# Tuning a minibinder against an ester cyclase

The target is an ester cyclase from Pseudomonadota, and the sequence used may be just one domain of it. The site combines a heavily charged surface of helices and loops with a stretch near the N-terminus.

Target sequence: MKTSIRLSLAALATCAMPSIAAAAEVSDTDALAMTRPQAILVAGDIPKARLREILKPIDAFYGFWVNGSLRLLDAAISSNFIDHTLPPGRPQGPTGPATASKGFLAAVPGLKVTVVQRLVVADRVVSQLRFTGQFTGRFGDHVGHGQTVDFIATDIVEVAHGRITDNWHLEDNLTFLQQIGVVPR

Starting minibinder, 70 residues: MEIKFSDDAKVIDRFEDDEGYPHYVVESDGEVYDLVFDEDSPLFIDGSEDGDDYYLYDSDNSLIAIFRVE

The two are predicted to dock like this:
């Protein structure tokens, strides 16, 4: 049974910032709100409509890292997506990020993704990221005991036709692996 | 009351009212919302290149929600 509700967009716009929740229960709308960049710098004169087209897949991509939503990922990356800095064991192409997300969220179910800053130069977008949470899940044969996770990353992407087509990225994986006990300190 | 669109939200109808303002009728988690975009709307809505999706943006050009076409 459907209930019809009429809303003005002014009422929708006044909705409060969403509460931070565990990744498994985080809606796409909340994930998008949680990953708004704390700072954004845009080089040159990019018309607002074009900037929106460039940033749409970017906003979807970092929301996806919060909740693992394949709907957000589908809006973010091209079917021809190439990871130019592909980590060992990750599939190349559009299934790579989905595989990686499952691994991170299985280890850190409440993973928080902070976009500290974002730089936009034409169709290239750089995001400086911070990942925080508690290792309470599983990573390989290691079981979490609530160890603090706090590491940074830098992501560079190229956008074409409203989708990310290329990614160059570097995460401080040594810090992460030491925090969760996979690598000795 | 805070309205939060479900992940399977979709546009099920579009029309212009008699003042010429576009309406997007969105079904989300069994509820139906009539979104009206008048002259003072702080939000924007746009279709995807392939016609499969609608994207809702705020006034800062941040993506807020994605709606499918039914």
């Amino acid at each position: 049974m459907k209930t019809s509700i009429r809303l003005s967009l002014a009422a929708l716009a006044t909705c409060a910032m969403p509460s931070i929740a565990a990744a498994a229960e985080v809606s796409d709308t909340d994930a998008l709100a949680m990953t708004r960049p704390q700072a954004i710098l845009v080089a040159g004169d990019i018309p607002k409509a074009r900037l929106r087209e460039i940033l749409k897949p970017i906003d979807a991509f970092y929301g996806f890292w919060v909740n693992g939503s394949l709907r957000l990922l589908d809006a973010a990356i091209s079917s021809n997506f190439i990871d130019h800095t592909l980590p060992p064991g990750r599939p190349q192409g559009p299934t790579g990020p989905a595989t990686a997300s499952k691994g991170f969220l299985a280890a850190v179910p409440g993973l928080k993704v902070t976009v500290v800053q974002r730089l936009v130069v034409a169709d290239r977008v750089v995001s400086q990221l911070r990942f925080t949470g508690q290792f309470t899940g599983r990573f390989g044969d290691h079981v979490g005991h609530g160890q603090t996770v706090d590491f940074i990353a830098t992501d560079i992407v190229e956008v074409a036709h409203g989708r990310i087509t290329d990614n160059w990225h570097l995460e401080d994986n040594l810090t992460f692996l030491q925090q969760i006990g996979v690598v000795p300190r | 009351m805070e309205i939060k669109f479900s992940d399977d939200a979709k546009v099920i109808d579009r029309f212009e009212d008699d003042e010429g303002y576009p309406h997007y009728v969105v079904e989300s988690d069994g509820e139906v919302y009539d979104l009206v975009f008048d002259e003072d709307s702080p939000l924007f809505i746009d279709g995807s290149e392939d016609g499969d999706d609608y994207y809702l943006y705020d006034s800062d050009n941040s993506l807020i929600a994605i709606f499918r076409v039914e």

All structures and outcomes here come from computation, not from experiment.

At the start, the binder's third strand runs along the target's N-terminal stretch. Binder D7 sits by target D28 and R71, while binder Y55, Y57 and L63 gather around target K56. Below, target residues are labelled as such, and all others belong to the binder. Each step is made on the current lead and compared with it.

## The strands facing target T29 and R6

Step 1 is A65Q, and it ranks better. On the sixth strand, alanine only grazes target T29 and L32, whereas glutamine reaches far enough to hydrogen-bond to target T29. Elsewhere, D7 gains packing against target S27 and R71 and a salt bridge to that arginine, so the benefit need not be local. This becomes the current lead.

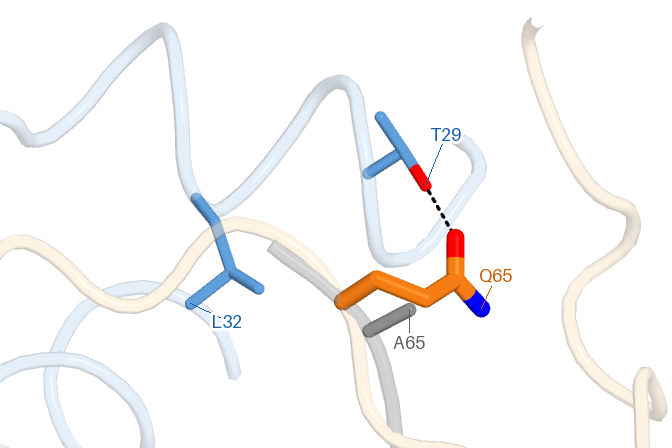
A65Q beside target T29 and L32, with the old side chain gray, the new one orange and target residues blue. These views use one predicted model apiece and draw its polar contacts as dashes; a bond that most other predictions lack is treated as absent in the text.

Step 2, I64V, leaves the ranking about level. Either side chain at this sixth-strand position just brushes target T29, L32 and R36. The pose shifts, but the missing methyl group apparently matters little, and the lead keeps I64.

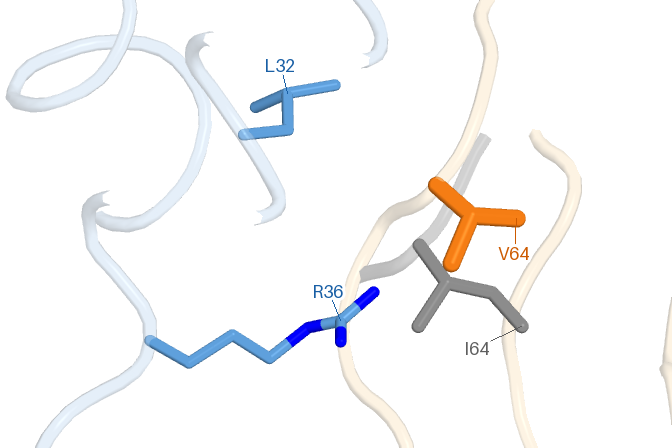
I64V with target L32 and R36.

Step 3 tries Q65S, which ranks about the same. Serine gives up the hydrogen bond to target T29, and D7 loses its salt bridge to target R71. Meanwhile, F5 gains a backbone hydrogen bond to target T29 and D46 pairs with target R52, which may compensate. Glutamine's own bond therefore looks dispensable, though Q65 stays.

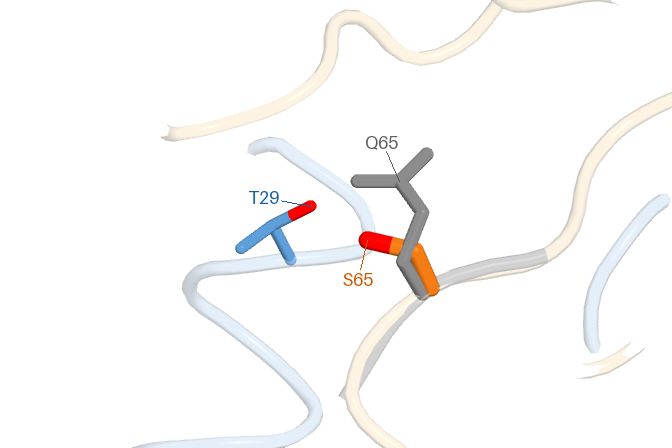
Q65S next to target T29.

With D34Q in step 4, the ranking hardly moves. This third-strand aspartate makes only glancing contact with target R6 and L7 in the current lead, and glutamine merely adds a light touch on target S8. The negative charge seems unimportant here, and the swap is not kept.

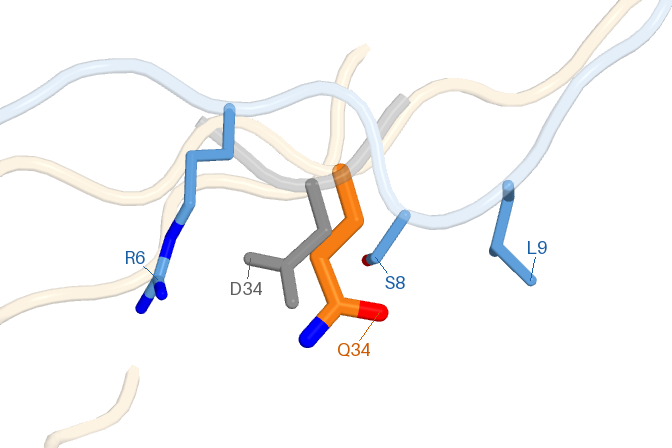
D34Q alongside target R6, S8 and L9.

## Loops around the rim

Step 5 combines D38Y with E49F and ranks far worse. Beforehand, D38 has no lasting target contact and E49 only skims target H161. Afterwards, the binder cannot be placed reliably. Trading loop carboxylates for aromatic rings may disturb the binder itself, but the contacts do not explain the drop, and neither swap can be blamed alone.

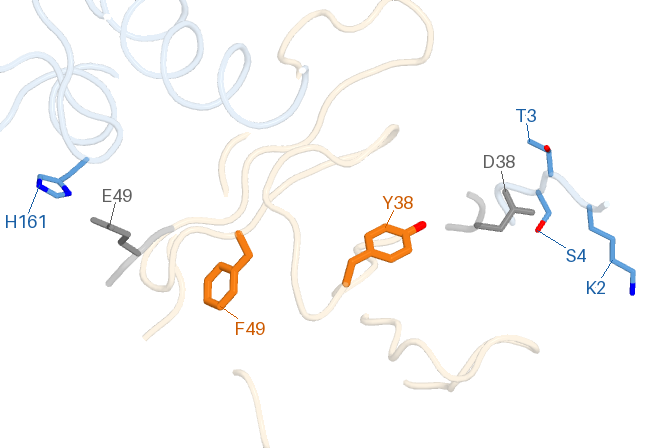
D38Y and E49F laid onto the earlier design's pose, with target K2, T3, S4 and H161.

Step 6, D38P, comes out roughly even with the lead. Proline, like aspartate, makes no consistent target contact, and V36 loses its packing on target R6 at no evident cost. D38 is retained, but this loop apparently does not require it.

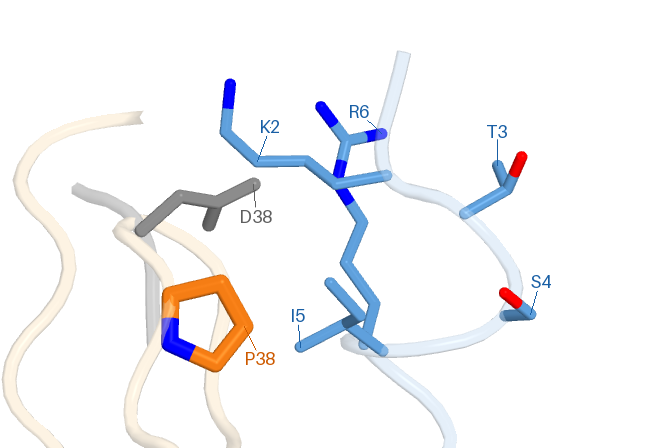
D38P near the target stretch from K2 to R6.

In step 7, D7K ranks far worse. The loop aspartate nestles against target S27, D28 and R71, hydrogen-bonding to the backbone of target D28 and forming a salt bridge with the arginine. Lysine keeps only a faint contact with target R71, and the pose shifts. Since step 3 loses the salt bridge without penalty, the likelier cause is the wider loss of contacts, together with a positive charge facing arginine.

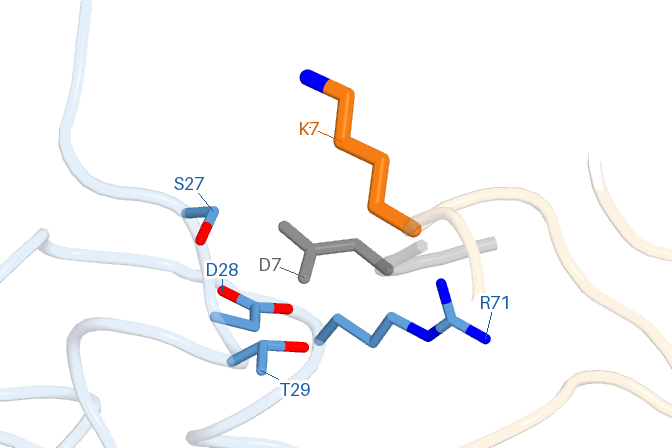
D7K among target S27, D28, T29 and R71.

## The loop over target R52 and R36

Step 8 makes the swap N61L, and the design ranks worse. Asparagine lies against target R52 and hydrogen-bonds to it. Leucine cannot make that bond and settles against target K48 and L51 in a shifted pose, while Y55 loses its hydrogen bond to target K56. The new packing seems a poor exchange for these polar contacts, so N61 stays.

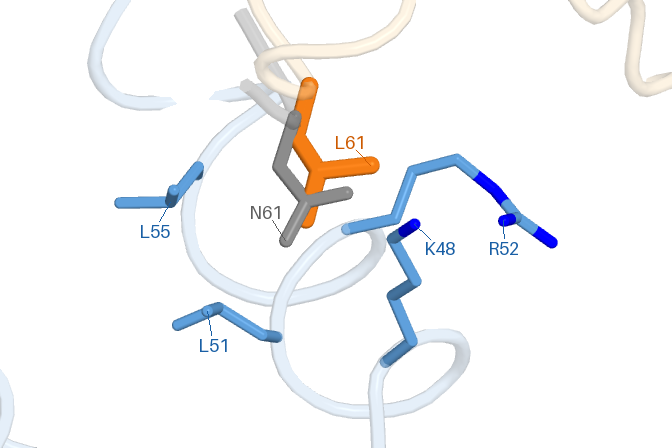
N61L with target K48, L51, R52 and L55.

S62Y, in step 9, ranks better. Serine offers only a hydrogen bond to target R36. Tyrosine spreads across target L32, R36, P37 and D59, and hydrogen-bonds to the backbone of target L32, T35 and R36 as well as to the threonine's side chain. A broad ring with a polar tip plausibly suits this patch because it covers surface while satisfying backbone groups. Y62 joins Q65 in the current lead.

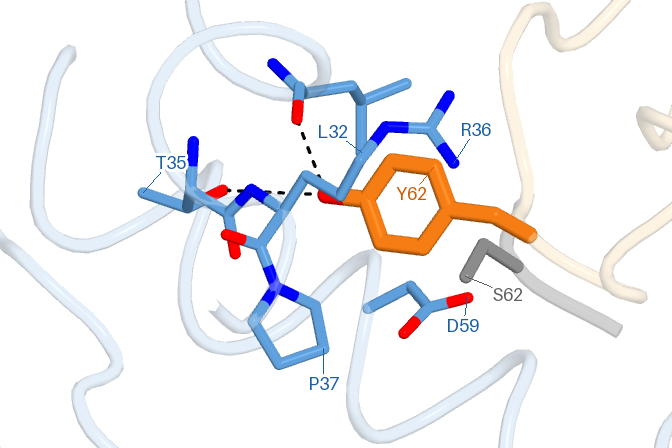
S62Y against target L32, T35, R36, P37 and D59.

## The binder's sheet and neighboring loops

Step 10 introduces V32E, with little change in rank. On the third strand, valine rests against target K2 and pairs backbone to backbone with target T3. Glutamate holds neither contact, which suggests that the tip of the target's N-terminus contributes little. The lead keeps V32.

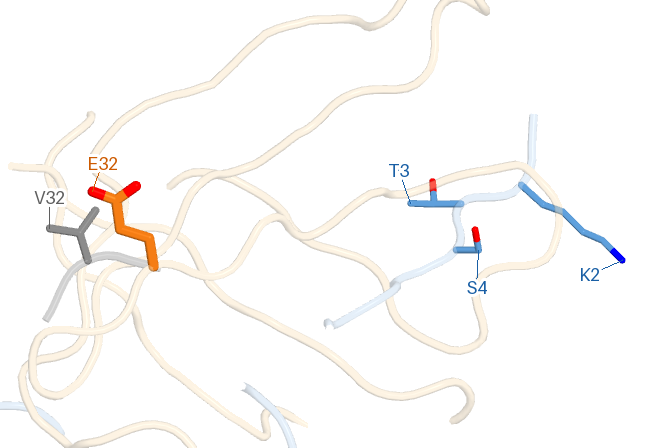
V32E by target K2, T3 and S4.

Step 11 pairs L56V with R68K, and the result ranks better. Position 56, on the fifth strand, has no persistent target contact with either side chain. On the sixth strand, R68 leans on target R71, whereas lysine does not engage. The pose shifts, and target R163 gains a salt bridge from D52 and a hydrogen bond from Y55. These new links, or the separation of like charges, may account for the gain, but neither swap is tested alone. Both enter the current lead.

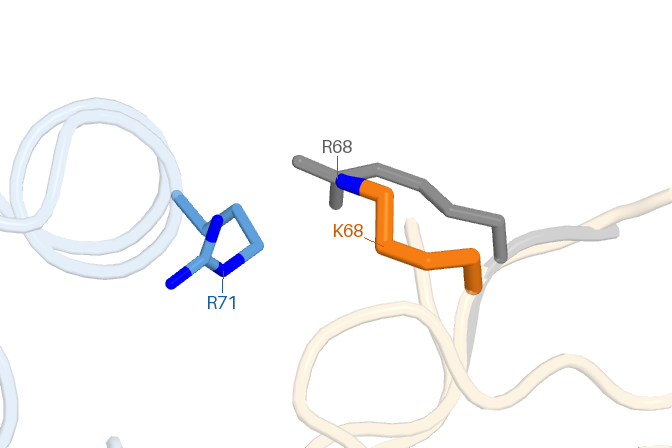
R68K near target R71.

G30Y and L63Q together make up step 12, which ranks far worse. Both sit in loops. G30 has no regular target contact, but L63 tucks against target L32, K56, D59 and A60, with a backbone hydrogen bond to the aspartate. The variant yields no trustworthy pose. Putting a polar amide where leucine packs is a plausible cause, though replacing a loop glycine could also strain the fold.

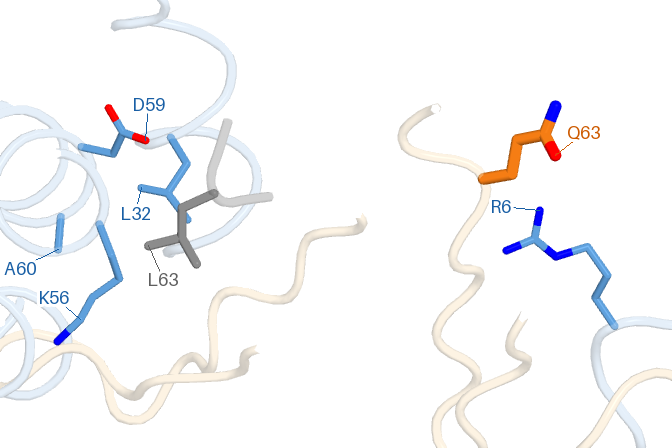
L63Q laid onto the earlier design's pose, with target R6, L32, K56, D59 and A60.

Step 13 is Y55A, and it ranks far worse. The fifth-strand tyrosine lies across target K56 and A75 and hydrogen-bonds to target R163. Alanine reaches only target K56, and the pose moves. A new salt bridge from D53 to that lysine does not rescue it, suggesting that the ring's reach, its hydroxyl or both matter.

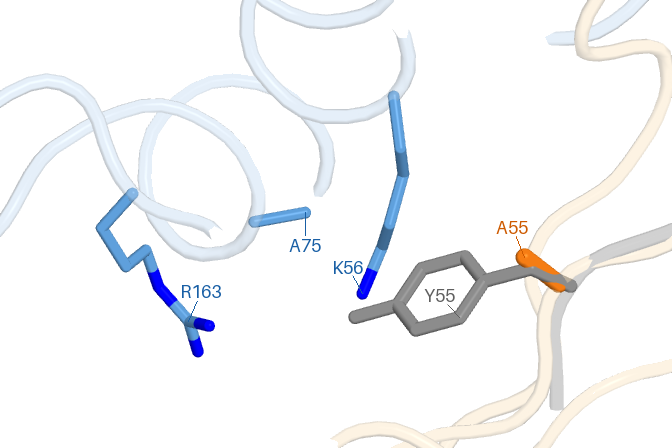
Y55A with target K56, A75 and R163.

In step 14, L43M plus F44L ranks far worse. Loop position 43 has no stable target contact before or after. On the fourth strand, F44 presses against target R52, a contact that leucine loses. The pose shifts, and D7 also loses its packing and salt bridge with target R71. A flat ring may suit target R52 better than a branched chain does, but the methionine could share the blame.

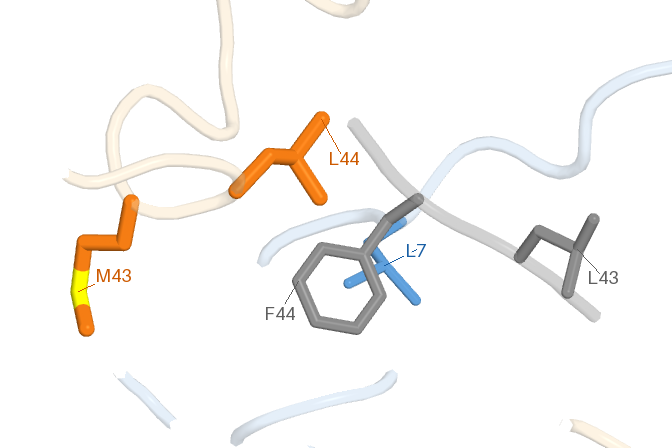
L43M and F44L with target L7, the old binder laid onto the new pose.

## Around target R36 and R163

Step 15 brings in Y33R and Y62R, which together rank far worse. Position 33, on the third strand, goes from no settled contact to grazing target T29. R62 still lies against target R36 and P37 and forms a salt bridge with target D59. However, it loses tyrosine's bonds to the target backbone and its packing on target L32, and it sits near the like charge of target R118. These changes may outweigh the salt bridge, although the paired swap and a shifted pose cloud the cause.

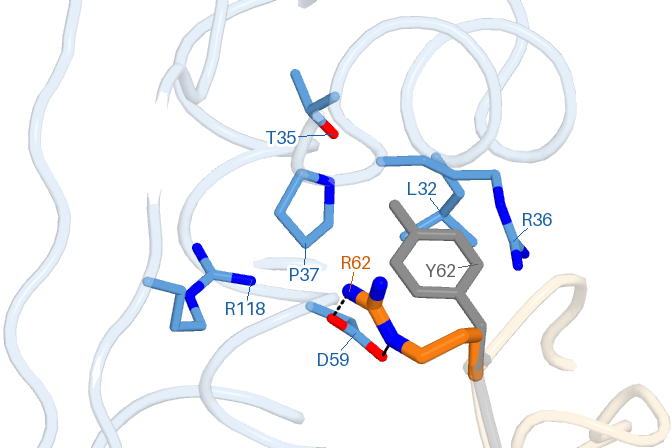
Y62R among target L32, T35, R36, P37, D59 and R118.

For step 16, the swaps are D52I and D60P, and the design ranks far worse. In the lead, D52 forms a salt bridge with target R163, while D60 is only lightly in touch with target R36. The variant has no dependable placement. Isoleucine removes the charge and proline restricts the backbone, so either loop change could be responsible.

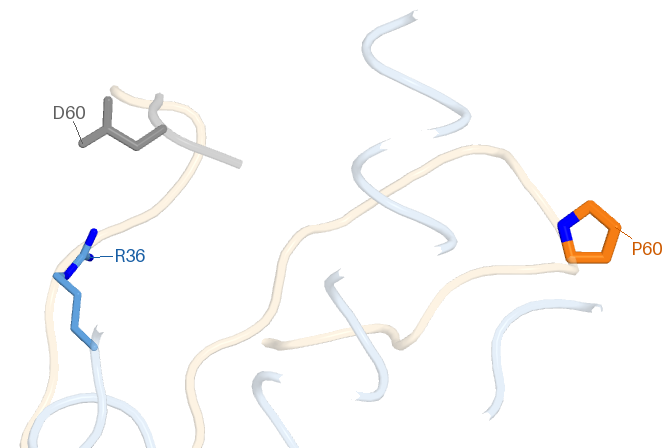
D60P laid onto the earlier design's pose, with target R36.

## The interface as a whole

The best design is the lead from step 11, carrying L56V, S62Y, A65Q and R68K. It ranks far better than the start, and its interface is predicted with confidence.

Final sequence: MEIKFSDDAKVIDRFEDDEGYPHYVVESDGEVYDLVFDEDSPLFIDGSEDGDDYYVYDSDNYLIQIFKVE

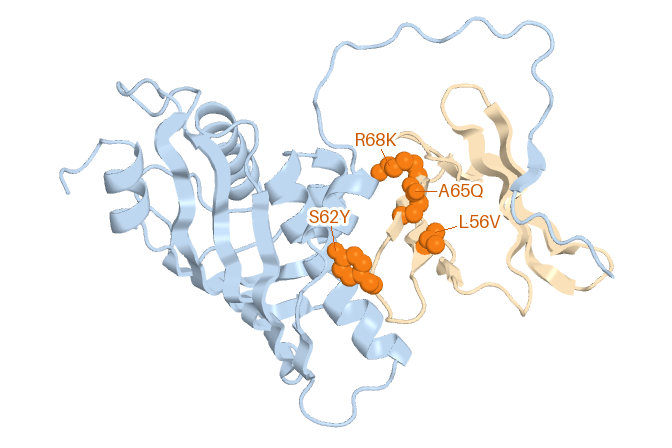
The final complex, with the target pale blue, the binder pale orange and side chains that differ from the start as orange spheres.

The predictions favor large side chains that cover the target's helical face and also make polar contacts. Single swaps support tyrosine at 62, against target L32 and R36, and tyrosine at 55, spanning target K56, A75 and R163. They also favor aspartate at 7 by target R71, asparagine at 61 by target R52, and glutamine or serine over alanine at 65. Paired swaps give less certain support to an aromatic at 44, an acid at 52, a hydrophobic residue at 63, and V56 with K68.

Positions 32, 34 and 64 tolerate the swaps tried, and 38 accepts proline. The predictions argue against a positive charge at 7, leucine at 61 and a small side chain at 55. More tentatively, they disfavor arginine at 62, a polar residue at 63, and replacing several loop acids with hydrophobic side chains at once.